# Side-chain substitutions in an antibody Fv modelled against a glucose-specific EIIA protein

The starting design was an antibody Fv of 220 residues, set against the glucose-specific EIIA component of the phosphotransferase system (PTS) from Psittacicella. All structures and all changes in binding described here were computed, not measured.

Target sequence: MGLLKAIFDFFNKPNETTVTVYAPLSGEVLAIEDVSDIVFSDLILGDGIAIKPDLEQKYVVSPVDGTVVQLYQTQHAVMLSTPPGLNIFIHVGFNTFTLRGQCFNSLVALDQKVKLTEALLEVDFNLIAAKNLETVTPIVVSNLNDKFEIVEKLSAGARVEAGITPIYKIKFKR

Starting design: VH: DVQLQESGPSLVKPSQTLSLTCSVTGDSITGKSWSWIRKFPGNRLEYMGYVDKKGSTNYNPSLKSRISITRDTSKNQYYLDLNSVTTEDTATYYCANLGHNYWGQGTLVTVSA VL: DIVLTQSPATLSVTPGNSVSLSCRASQSYFGFVHWYQQKSHESPRLLIKATSQLMSGIPSRFSGSGSGTDFTLSINSVETEDFGMYFCQQFEDFLLTFGGGTKLEIK

Co-folded model of the target and the binder:
């Protein structure tokens, strides 16, 4: 009986779980450590990358299939949960809560299921920049634990296309 | 691995400048942001400010006219200067990087005549 | 400015019992706090990052929850090593403010 279980376990090794996170915006990748806001650059909210967006676009799109788990009164950020329960936090610009919702329109509701590329926020990037606020947008995993790691991060300077370019993956850590 | 160590005087007279050094080993200070935090008698914590990887600073407004945080990348050290201290500045002072959860052991500074 | 109010100021508990510590923010923009433990003569120790993310090496009896302005640190079956100070910290503005703390002590 012990031998039969050992043979069964050998042939039924667990598979690795990998989540691919796609660019929610078109633009240029920045290392998260290089952004100007300590909350993100010091990894206080989590690890990931940032995008300096091309200002002509109107939408932040979903980087994953998931569920909206947090929205904000000021509409400048969104948090999604994606299997196996990882939280992806997207924060448009820095200090953009001071706009009190100006430049932003949430297109989704709390608990709404979303598909990759589905529009989440409508954003006026040109107006944010005209108000002398940064448009650099962090995309971080806010609840990463020791069982998972971020891999295959794009390097700073890479160009990305919204909904198309993978920006990093989250992988089960051995 | 990464270690932070505060050093400086344990006793400072009122109206003087409190000056502390944080020595960092096991990592370069140029790639991260570095903070000062203090704990008062009675266990209240106060975030004092930071210097970022570009050398820019941000200070608690309650301290802004009195505080200076600087660094010397060649020595892998960063510094706290707090001017015009009073007995209310008596505290244990910590250097830290909060995002990577690096903390010094803390150093008690007593401000007394 | 964001003020964090922690309650109770002191919580006396018999080991083996469970407790909840409260942190309330005067306002919130994106609703995250960190939780720290500080024992006597030690540096603060980050327990929970971003409201609910348990740090590596922290026992699973610790958990965090909350949103908006109301946050809770829970300790299931308190152990003697858990006694000390607990602080929440906000980072939604440049002040990175700590709460006033809760002292967890043996009953």
């Amino acid at each position: 009986m012990g031998l039969l279980k050992a043979i069964f376990d050998f042939f039924n090794k667990p598979n690795e779980t990998t989540v691919t996170v796609y660019a929610p915006l078109s633009g240029e990748v920045l290392a998260i450590e290089d952004v100007s806001d300590i909350v993100f650059s010091d990894l206080i909210l989590g690890d990931g990358i940032a995008i300096k967006p091309d200002l002509e676009q109107k939408y932040v799109v979903s980087p994953v299939d998931g569920t909206v788990v947090q929205l904000y009164q000021t509409q400048h950020a969104v948090m999604l949960s994606t299997p196996p329960g990882l939280n992806i936090f997207i924060h448009v610009g820095f200090n953009t809560f001071t706009l009190r919702g100006q430049c932003f329109n949430s297109l989704v509701a709390l608990d709404q299921k979303v598909k990759l590329t589905e529009a989440l926020l409508e954003v006026d990037f040109n107006l944010i920049a005209a108000k002398n606020l940064e448009t650099v947008t962090p995309i971080v995993v806010s609840n990463l634990n020791d069982k998972f790691e971020i891999v295959e991060k794009l390097s700073a300077g890479a160009r990305v296309e919204a909904g198309i370019t993978p920006i990093y993956k989250i992988k089960f850590k051995r | 691995d990464v270690q932070l160590q505060e050093s400086g005087p344990s006793l400072v007279k009122p109206s003087q400048t409190l000056s502390l050094t944080c020595s960092v080993t096991g990592d370069s200070i140029t790639g991260k942001s570095w903070s000062w935090i203090r704990k008062f008698p009675g266990n209240r914590l106060e975030y004092m400010g930071y210097v970022d990887k570009k050398g820019s600073t941000n200070y608690n407004p309650s301290l802004k006219s009195r505080i200076s945080i600087t660094r010397d990348t060649s020595k892998n050290q960063y510094y706290l200067d707090l001017n015009s201290v009073t007995t209310e500045d008596t505290a244990t002072y910590y250097c830290a990087n909060l995002g990577h959860n690096y903390w010094g052991q803390g150093t008690l500074v007593t401000v007394s005549a | 400015d964001i003020v964090l109010t922690q309650s109770p100021a002191t919580l006396s508990v018999t080991p083996g019992n469970s407790v909840s510590l409260s942190c309330r923010a005067s306002q919130s923009y994106f609703g995250f706090v960190h939780w720290y433990q500080q024992k006597s003569h030690e540096s603060p120790r980050l327990l929970i990052k971003a409201t609910s993310q348990l740090m590596s090496g922290i026992p699973s009896r610790f958990s965090g929850s909350g949103s908006g302005t109301d946050f809770t640190l829970s300790i299931n079956s308190v152990e003697t090593e858990d006694f000390g100070m607990y602080f929440c910290q906000q980072f939604e503005d440049f002040l990175l403010t700590f709460g006033g703390g809760t002292k967890l002590e043996i009953k």

Residues are numbered sequentially along each chain, not by an antibody scheme. Antibody residues carry the label VH or VL, and all others belong to the target.

The Fv sat over a largely hydrophobic stretch of the target. VH Ser33 and VH Tyr50 lay against Ile38, while VL Phe91 covered Val39, Ile44 and Leu45. VL Phe32 reached Leu45, Met79 and Phe89, and VL Tyr29 met Phe97. Polar links included a salt bridge from VH Lys53 to Asp34 and a hydrogen bond from VH Asn97 to Asp42. Each variant was compared with the parent sequence, meaning the best design up to that point.

Variant 1. With VL K49F and VL F91M, the modelled interface deteriorated, and the parent was kept. Framework residue VL Lys49 had skirted the loop from Leu43 to Gly46, while VL Phe91 had covered Val39, Ile44 and Leu45. Flexible methionine may have filled that patch less well than a rigid ring, but the variant could not be placed reliably enough to tell.

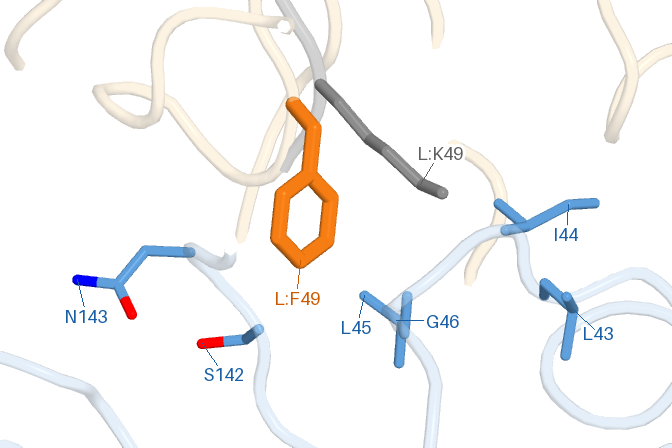
VL K49F is laid onto the parent's pose near Leu43, Ile44, Leu45 and Gly46, with the old side chain grey, the new one orange and target residues blue. Throughout, dashed lines are the polar contacts of just the one model drawn; the discussion ignores those that don't recur across predictions.

Variant 2. VL D93R left the modelled interface essentially unchanged and was not adopted. In CDR-L3, the aspartate had made no lasting contact, whereas arginine lay against Asp37. VL Phe30 gained contact with Val39 and Phe40, but VH Asn97 lost its bond to Asp42, so gains and losses may have cancelled.

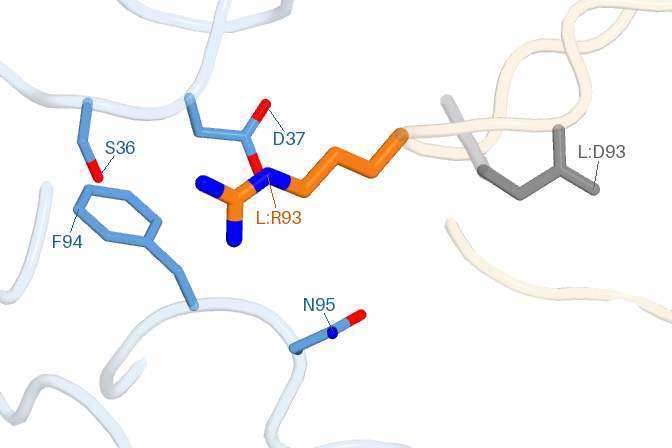
VL D93R is shown near Ser36, Asp37 and Asn95.

Variant 3. Combining VH L98H, VL F32L and VL A50Q made the modelled interface deteriorate sharply, so the parent stood. VH Leu98 and VL Ala50 had only grazed Asp42 and Ser142, respectively, but VL Phe32 had spanned Leu45, Met79 and Phe89. Shrinking that ring was a plausible cause, although no dependable pose emerged to separate the three substitutions.

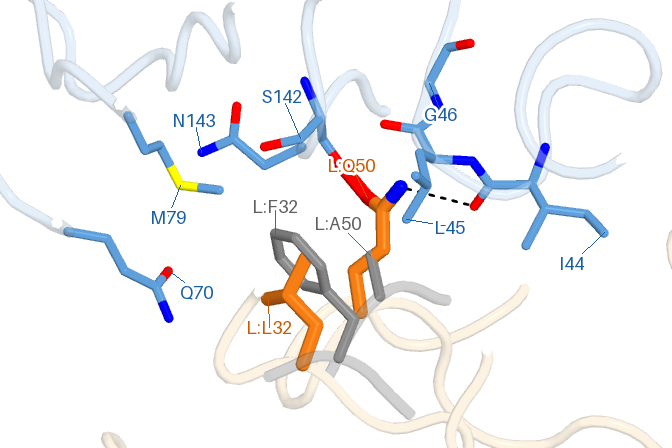
VL F32L and VL A50Q are shown with Ile44, Leu45, Met79 and Ser142.

Variant 4. On substituting VL L96F, the modelled interface improved, and this became the parent sequence. The CDR-L3 leucine had only brushed Ile38 and Val39, whereas phenylalanine rested on Val39, and VL Phe94 also came against Ile38. Fuller coverage of this hydrophobic helix apparently outweighed the loss of the salt bridge from VH Lys53 to Asp34.

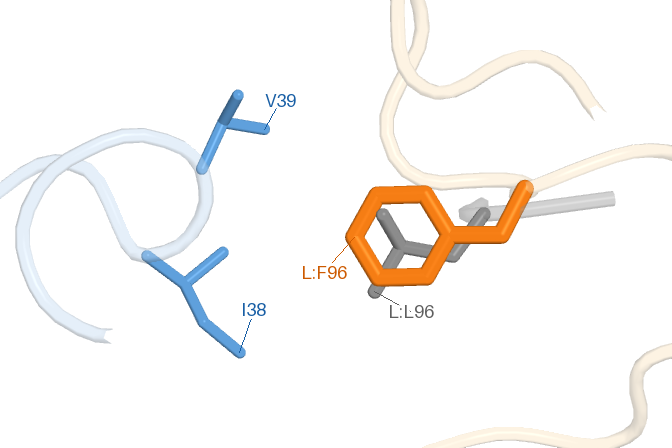
VL L96F is shown beside Ile38 and Val39.

Variant 5. VL Y29E, VL F30Y and VL D93R together improved the modelled interface greatly, and all three were carried forward. In CDR-L1, VL Tyr30 kept the old ring's contacts with Val39, Leu45 and His91, added Phe40, and hydrogen-bonded to Asp37. Tyrosine can suit such a border, offering a ring to nonpolar groups and a hydroxyl to a carboxylate. VL Glu29 retained contact with Phe97 and gained a backbone hydrogen bond with His76, despite lying near the like charge of Asp37. VL Arg93 found no steady partner. No one substitution could be credited.

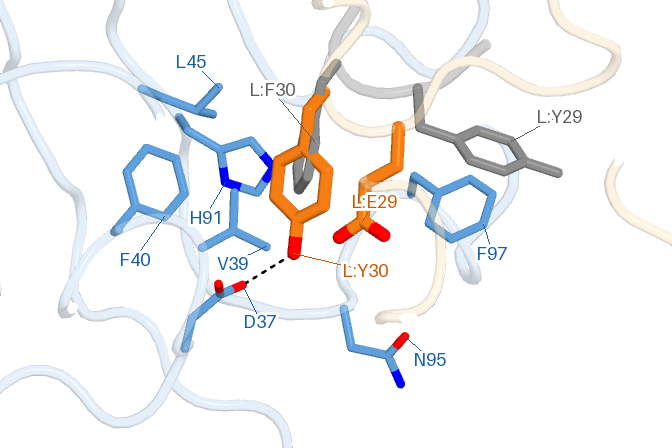
VL F30Y and VL Y29E are shown with Asp37, Val39, Phe40, Leu45, His91 and Phe97.

Variant 6. The pair VL F32Y and VL L54F caused a large deterioration of the modelled interface and was discarded. VL Tyr32 touched Ile44 and Leu45 but gave up the phenylalanine's contacts with Met79, Phe89 and Ser142. A hydroxyl is costly to bury without a partner, which may explain the withdrawal. In CDR-L2, VL Phe54 lost the leucine's faint contact with Asn145.

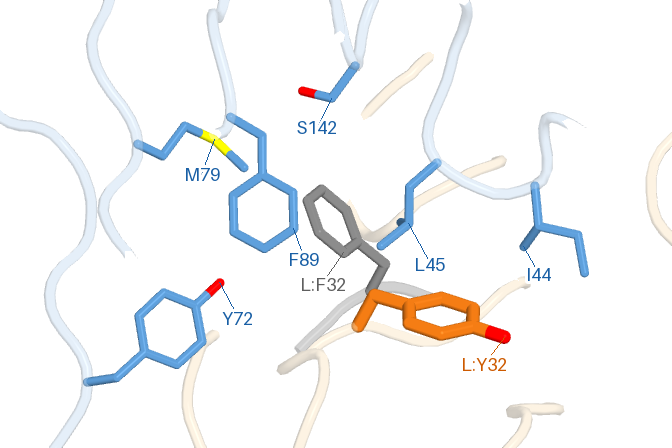
VL F32Y is shown among Ile44, Leu45, Met79, Phe89 and Ser142.

Variant 7. Under VL Y30W and VL S56Y, the modelled interface deteriorated markedly, and neither was retained. Tryptophan still met Val39 and Leu45 and hydrogen-bonded to His91, but lost the tyrosine's links to Asp37, Phe40 and Tyr72. VL Tyr56 lay against Asp146 without the serine's hydrogen bond. Added bulk seemed a poor exchange for these polar contacts.

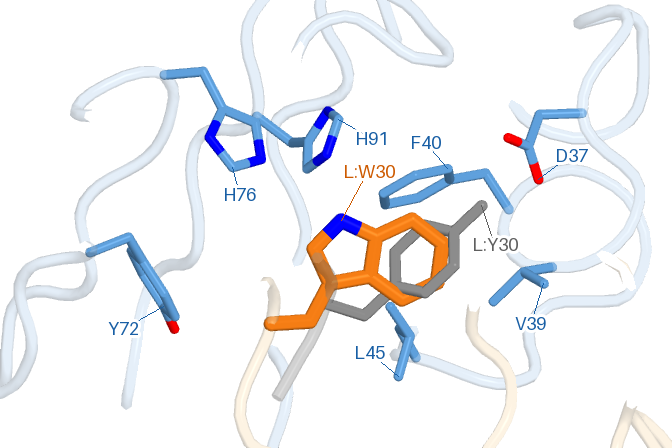
VL Y30W is shown with Asp37, Val39, Phe40, Leu45, Tyr72 and His91.

Variant 8. Three glycines, VL Y30G, VL S56G and VL F91G, made the modelled interface deteriorate severely, leaving the parent in place. VL Gly30 made no lasting contact, VL Gly56 could not reproduce the bond to Asp146, and VL Gly91 scarcely reached Val39. The pose shifted, probably because two rings had been stripped from the hydrophobic patch and the loops made more flexible.

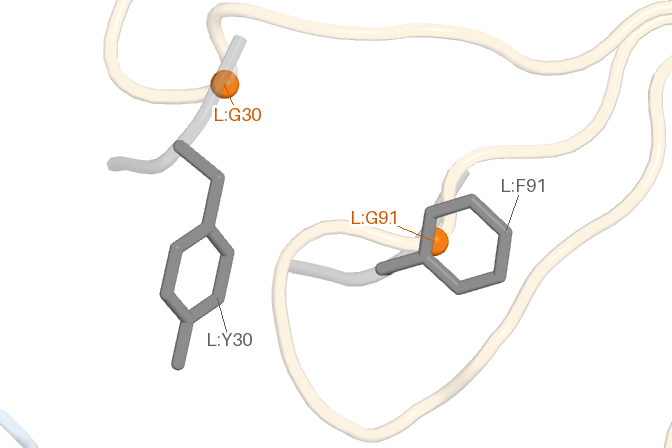
VL Y30G and VL F91G are shown with the parent laid onto the variant's pose, with no target residue near enough to draw.

Variant 9. With VL E29Y and VL Q53T, the modelled interface deteriorated, and the parent was retained. The restored tyrosine made more contacts than glutamate, including hydrogen bonds to His91 and the backbone of Asn95 and Thr96. However, the shorter VL Thr53 lost the glutamine's hold on Leu144, and VL His34, VL Lys49 and VL Ala50 lost contact with Ile44 or Leu45. Local gains apparently failed to offset looser packing elsewhere.

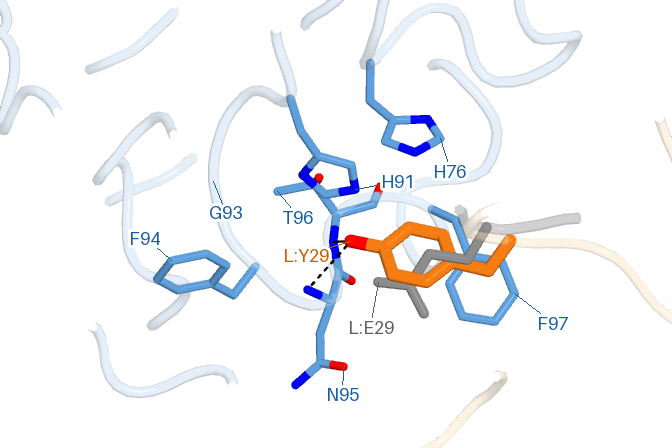
VL E29Y is shown near His76, His91, Asn95, Thr96 and Phe97.

Variant 10. VH S33R, VH N97R and VL Y30V produced little net change in the modelled interface and were not taken up. VL Val30 abandoned the tyrosine's contacts and only grazed Phe97. In a shifted pose, VH Arg33 formed a salt bridge with Asp42 and VL Glu29 formed another with Arg100, while VH Arg97, like the asparagine, hardly reached Asp42. The new charge pairs may have compensated for the missing ring.

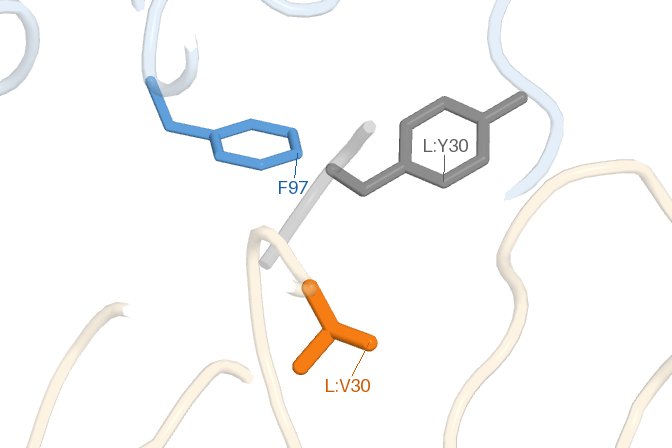
VL Y30V is shown near Phe97, with the parent laid onto the variant's pose.

Variant 11. A steep deterioration of the modelled interface followed VH S33M and VL F96Q, and both were dropped. In CDR-H1, methionine kept the serine's contact with Ile38 but not its backbone hydrogen bond with Asp42. VL Gln96 lost the ring's contacts with Val39 and Ile44, consistent with a polar amide being ill suited to that nonpolar surface.

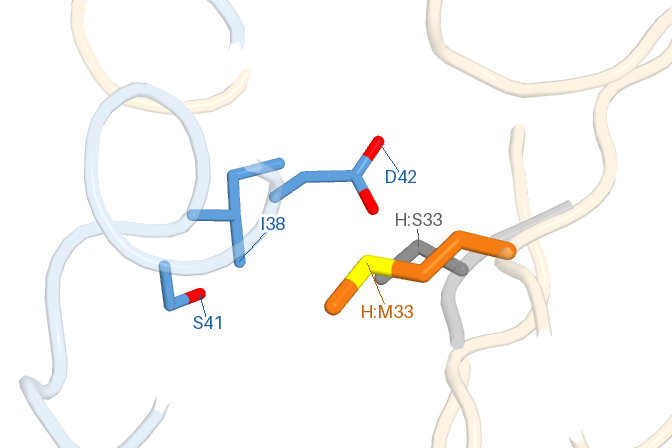
VH S33M is shown beside Ile38, Ser41 and Asp42.

Variant 12. After VH K32R, the modelled interface was about the same, so the parent was kept. Lysine had been at the fringe of Asp42, and arginine made no steady contact. Elsewhere, gains such as a salt bridge from VH Lys53 to Asp42 came with losses at His91 and Asp146. The side chain itself seemed to matter little.

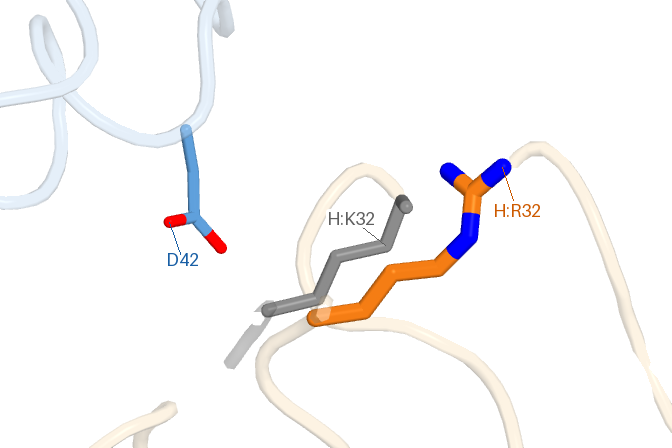
VH K32R is shown near Asp42.

Variant 13. The modelled interface deteriorated greatly with VH G99R, VL E29T and VL S52G, none of which was retained. In CDR-H3, arginine turned the glycine's light touch into contacts with Asp42 and Leu43, including a hydrogen bond to the Asp42 backbone. VL Thr29 kept Phe97 but lost the bond with His76, and VL Gly52 lost marginal contacts with Asn87 and Asn143. These mixed changes did not explain so large a decline.

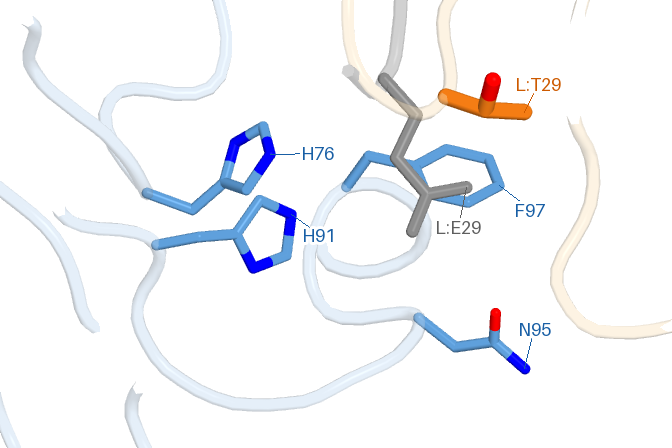
VL E29T is shown with His76, His91, Asn95 and Phe97.

Variant 14. VH K53L, VL Y30P and VL F91L led to a pronounced deterioration of the modelled interface, and the parent stood. No trustworthy pose was obtained. The substitutions removed two aromatic rings from the Val39 patch, along with a CDR-H2 lysine that had hydrogen-bonded to the backbone of Glu33 and Ser41. Proline may also have distorted CDR-L1.

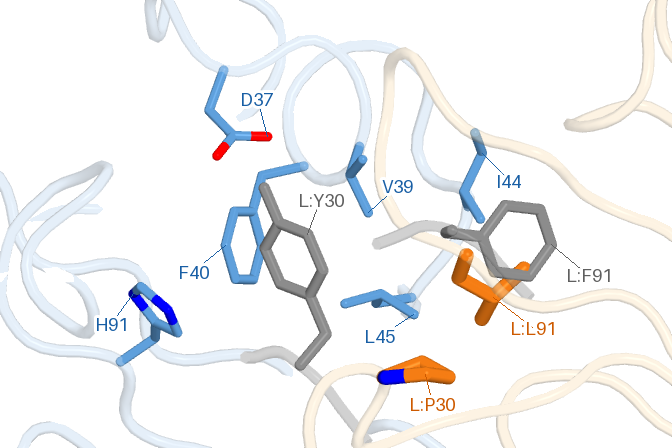
VL Y30P and VL F91L are laid onto the parent's pose near Asp37, Val39, Phe40, Ile44 and Leu45.

Variant 15. With VH L98A and VL F94Y, the modelled interface improved, and both entered the parent sequence. VH Ala98 settled against Asp42, where leucine had made no steady contact, and VH Ser33 gained a hydrogen bond to the same aspartate. VL Tyr94 preserved the ring's contacts with Asp37, Ile38 and Val39 and added a hydrogen bond to Asp37. Closer approach, the new hydroxyl or both may have helped.

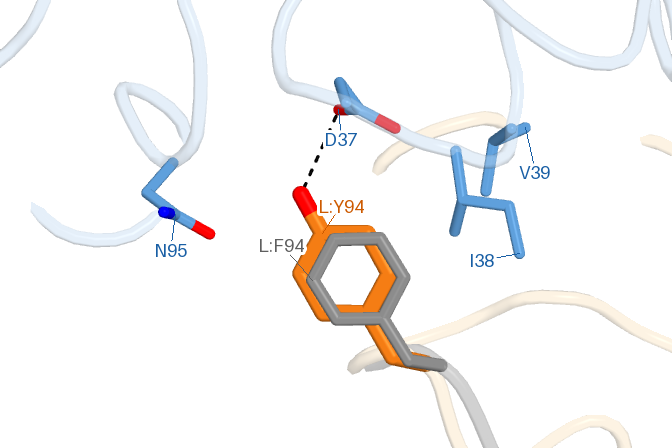
VL F94Y is shown with Asp37, Ile38 and Val39.

Variant 16. Introducing VH K53T and VL E29S made the modelled interface deteriorate, so both were set aside. VL Ser29 kept the glutamate's contacts with His76 and Phe97, but VH Thr53 lost the lysine's hydrogen bonds to the backbone of Glu33 and Ser41. Threonine's shorter reach was the likelier cause, though it was not tested alone.

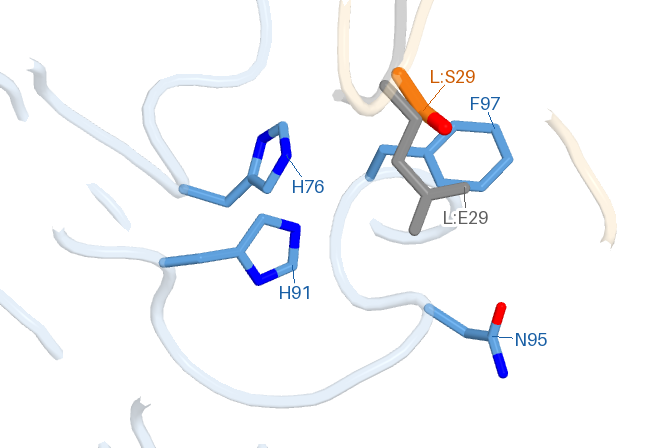
VL E29S is shown near His76, Asn95 and Phe97.

Variant 17. With VL R93A alone, the modelled interface deteriorated, and arginine was retained. It had only brushed Asn95 and Thr98, and alanine made no lasting contact, while VH Lys53 gained a salt bridge to Asp42. These contacts did not explain the result. Positive charge near Asp37 may have helped in this parent, although arginine had brought no benefit in variant 2.

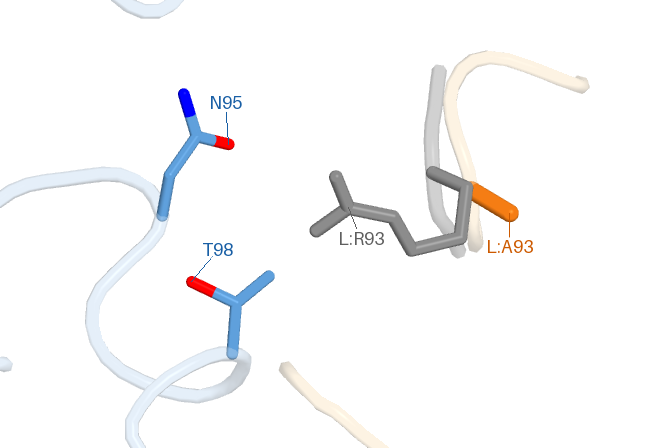
VL R93A is shown near Asn95 and Thr98.

The best design was variant 15, carrying VH L98A and VL Y29E, F30Y, D93R, F94Y and L96F. Its interface was modelled with confidence and was greatly improved over the start.

Final design: VH: DVQLQESGPSLVKPSQTLSLTCSVTGDSITGKSWSWIRKFPGNRLEYMGYVDKKGSTNYNPSLKSRISITRDTSKNQYYLDLNSVTTEDTATYYCANAGHNYWGQGTLVTVSA VL: DIVLTQSPATLSVTPGNSVSLSCRASQSEYGFVHWYQQKSHESPRLLIKATSQLMSGIPSRFSGSGSGTDFTLSINSVETEDFGMYFCQQFERYLFTFGGGTKLEIK

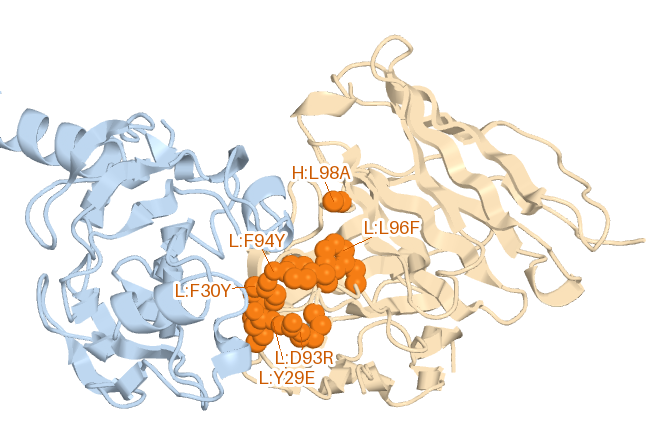
The whole final complex is shown with the target pale blue, the Fv pale orange and side chains that differ from the start as orange spheres.

The predictions favoured aromatic coverage of the target's hydrophobic patch: VL Phe91 and VL Phe96 on Val39 and Ile44, and VL Phe32 on Leu45, Met79 and Phe89. The benefit of VL Phe96 was shown in isolation, whereas most other preferences were inferred from combined substitutions. At the patch's acidic edge, the favoured design used VL Tyr30 and VL Tyr94 to join ring packing with hydrogen bonds to Asp37, although a shifted pose with new salt bridges fared about as well without VL Tyr30.

Around this core, the predictions favoured small residues at VH 33 and VH 98 beside Asp42, and side chains long enough to bond to the target's backbone at VH Lys53 and VL Gln53. They also favoured keeping VL Glu29, VL Ser56 and VL Arg93. The changes to avoid, on this computed evidence, were smaller or polar replacements for the phenylalanines at VL 32, 91 and 96, and tryptophan, glycine or proline at VL 30, all of which appeared only in variants whose modelled interface deteriorated.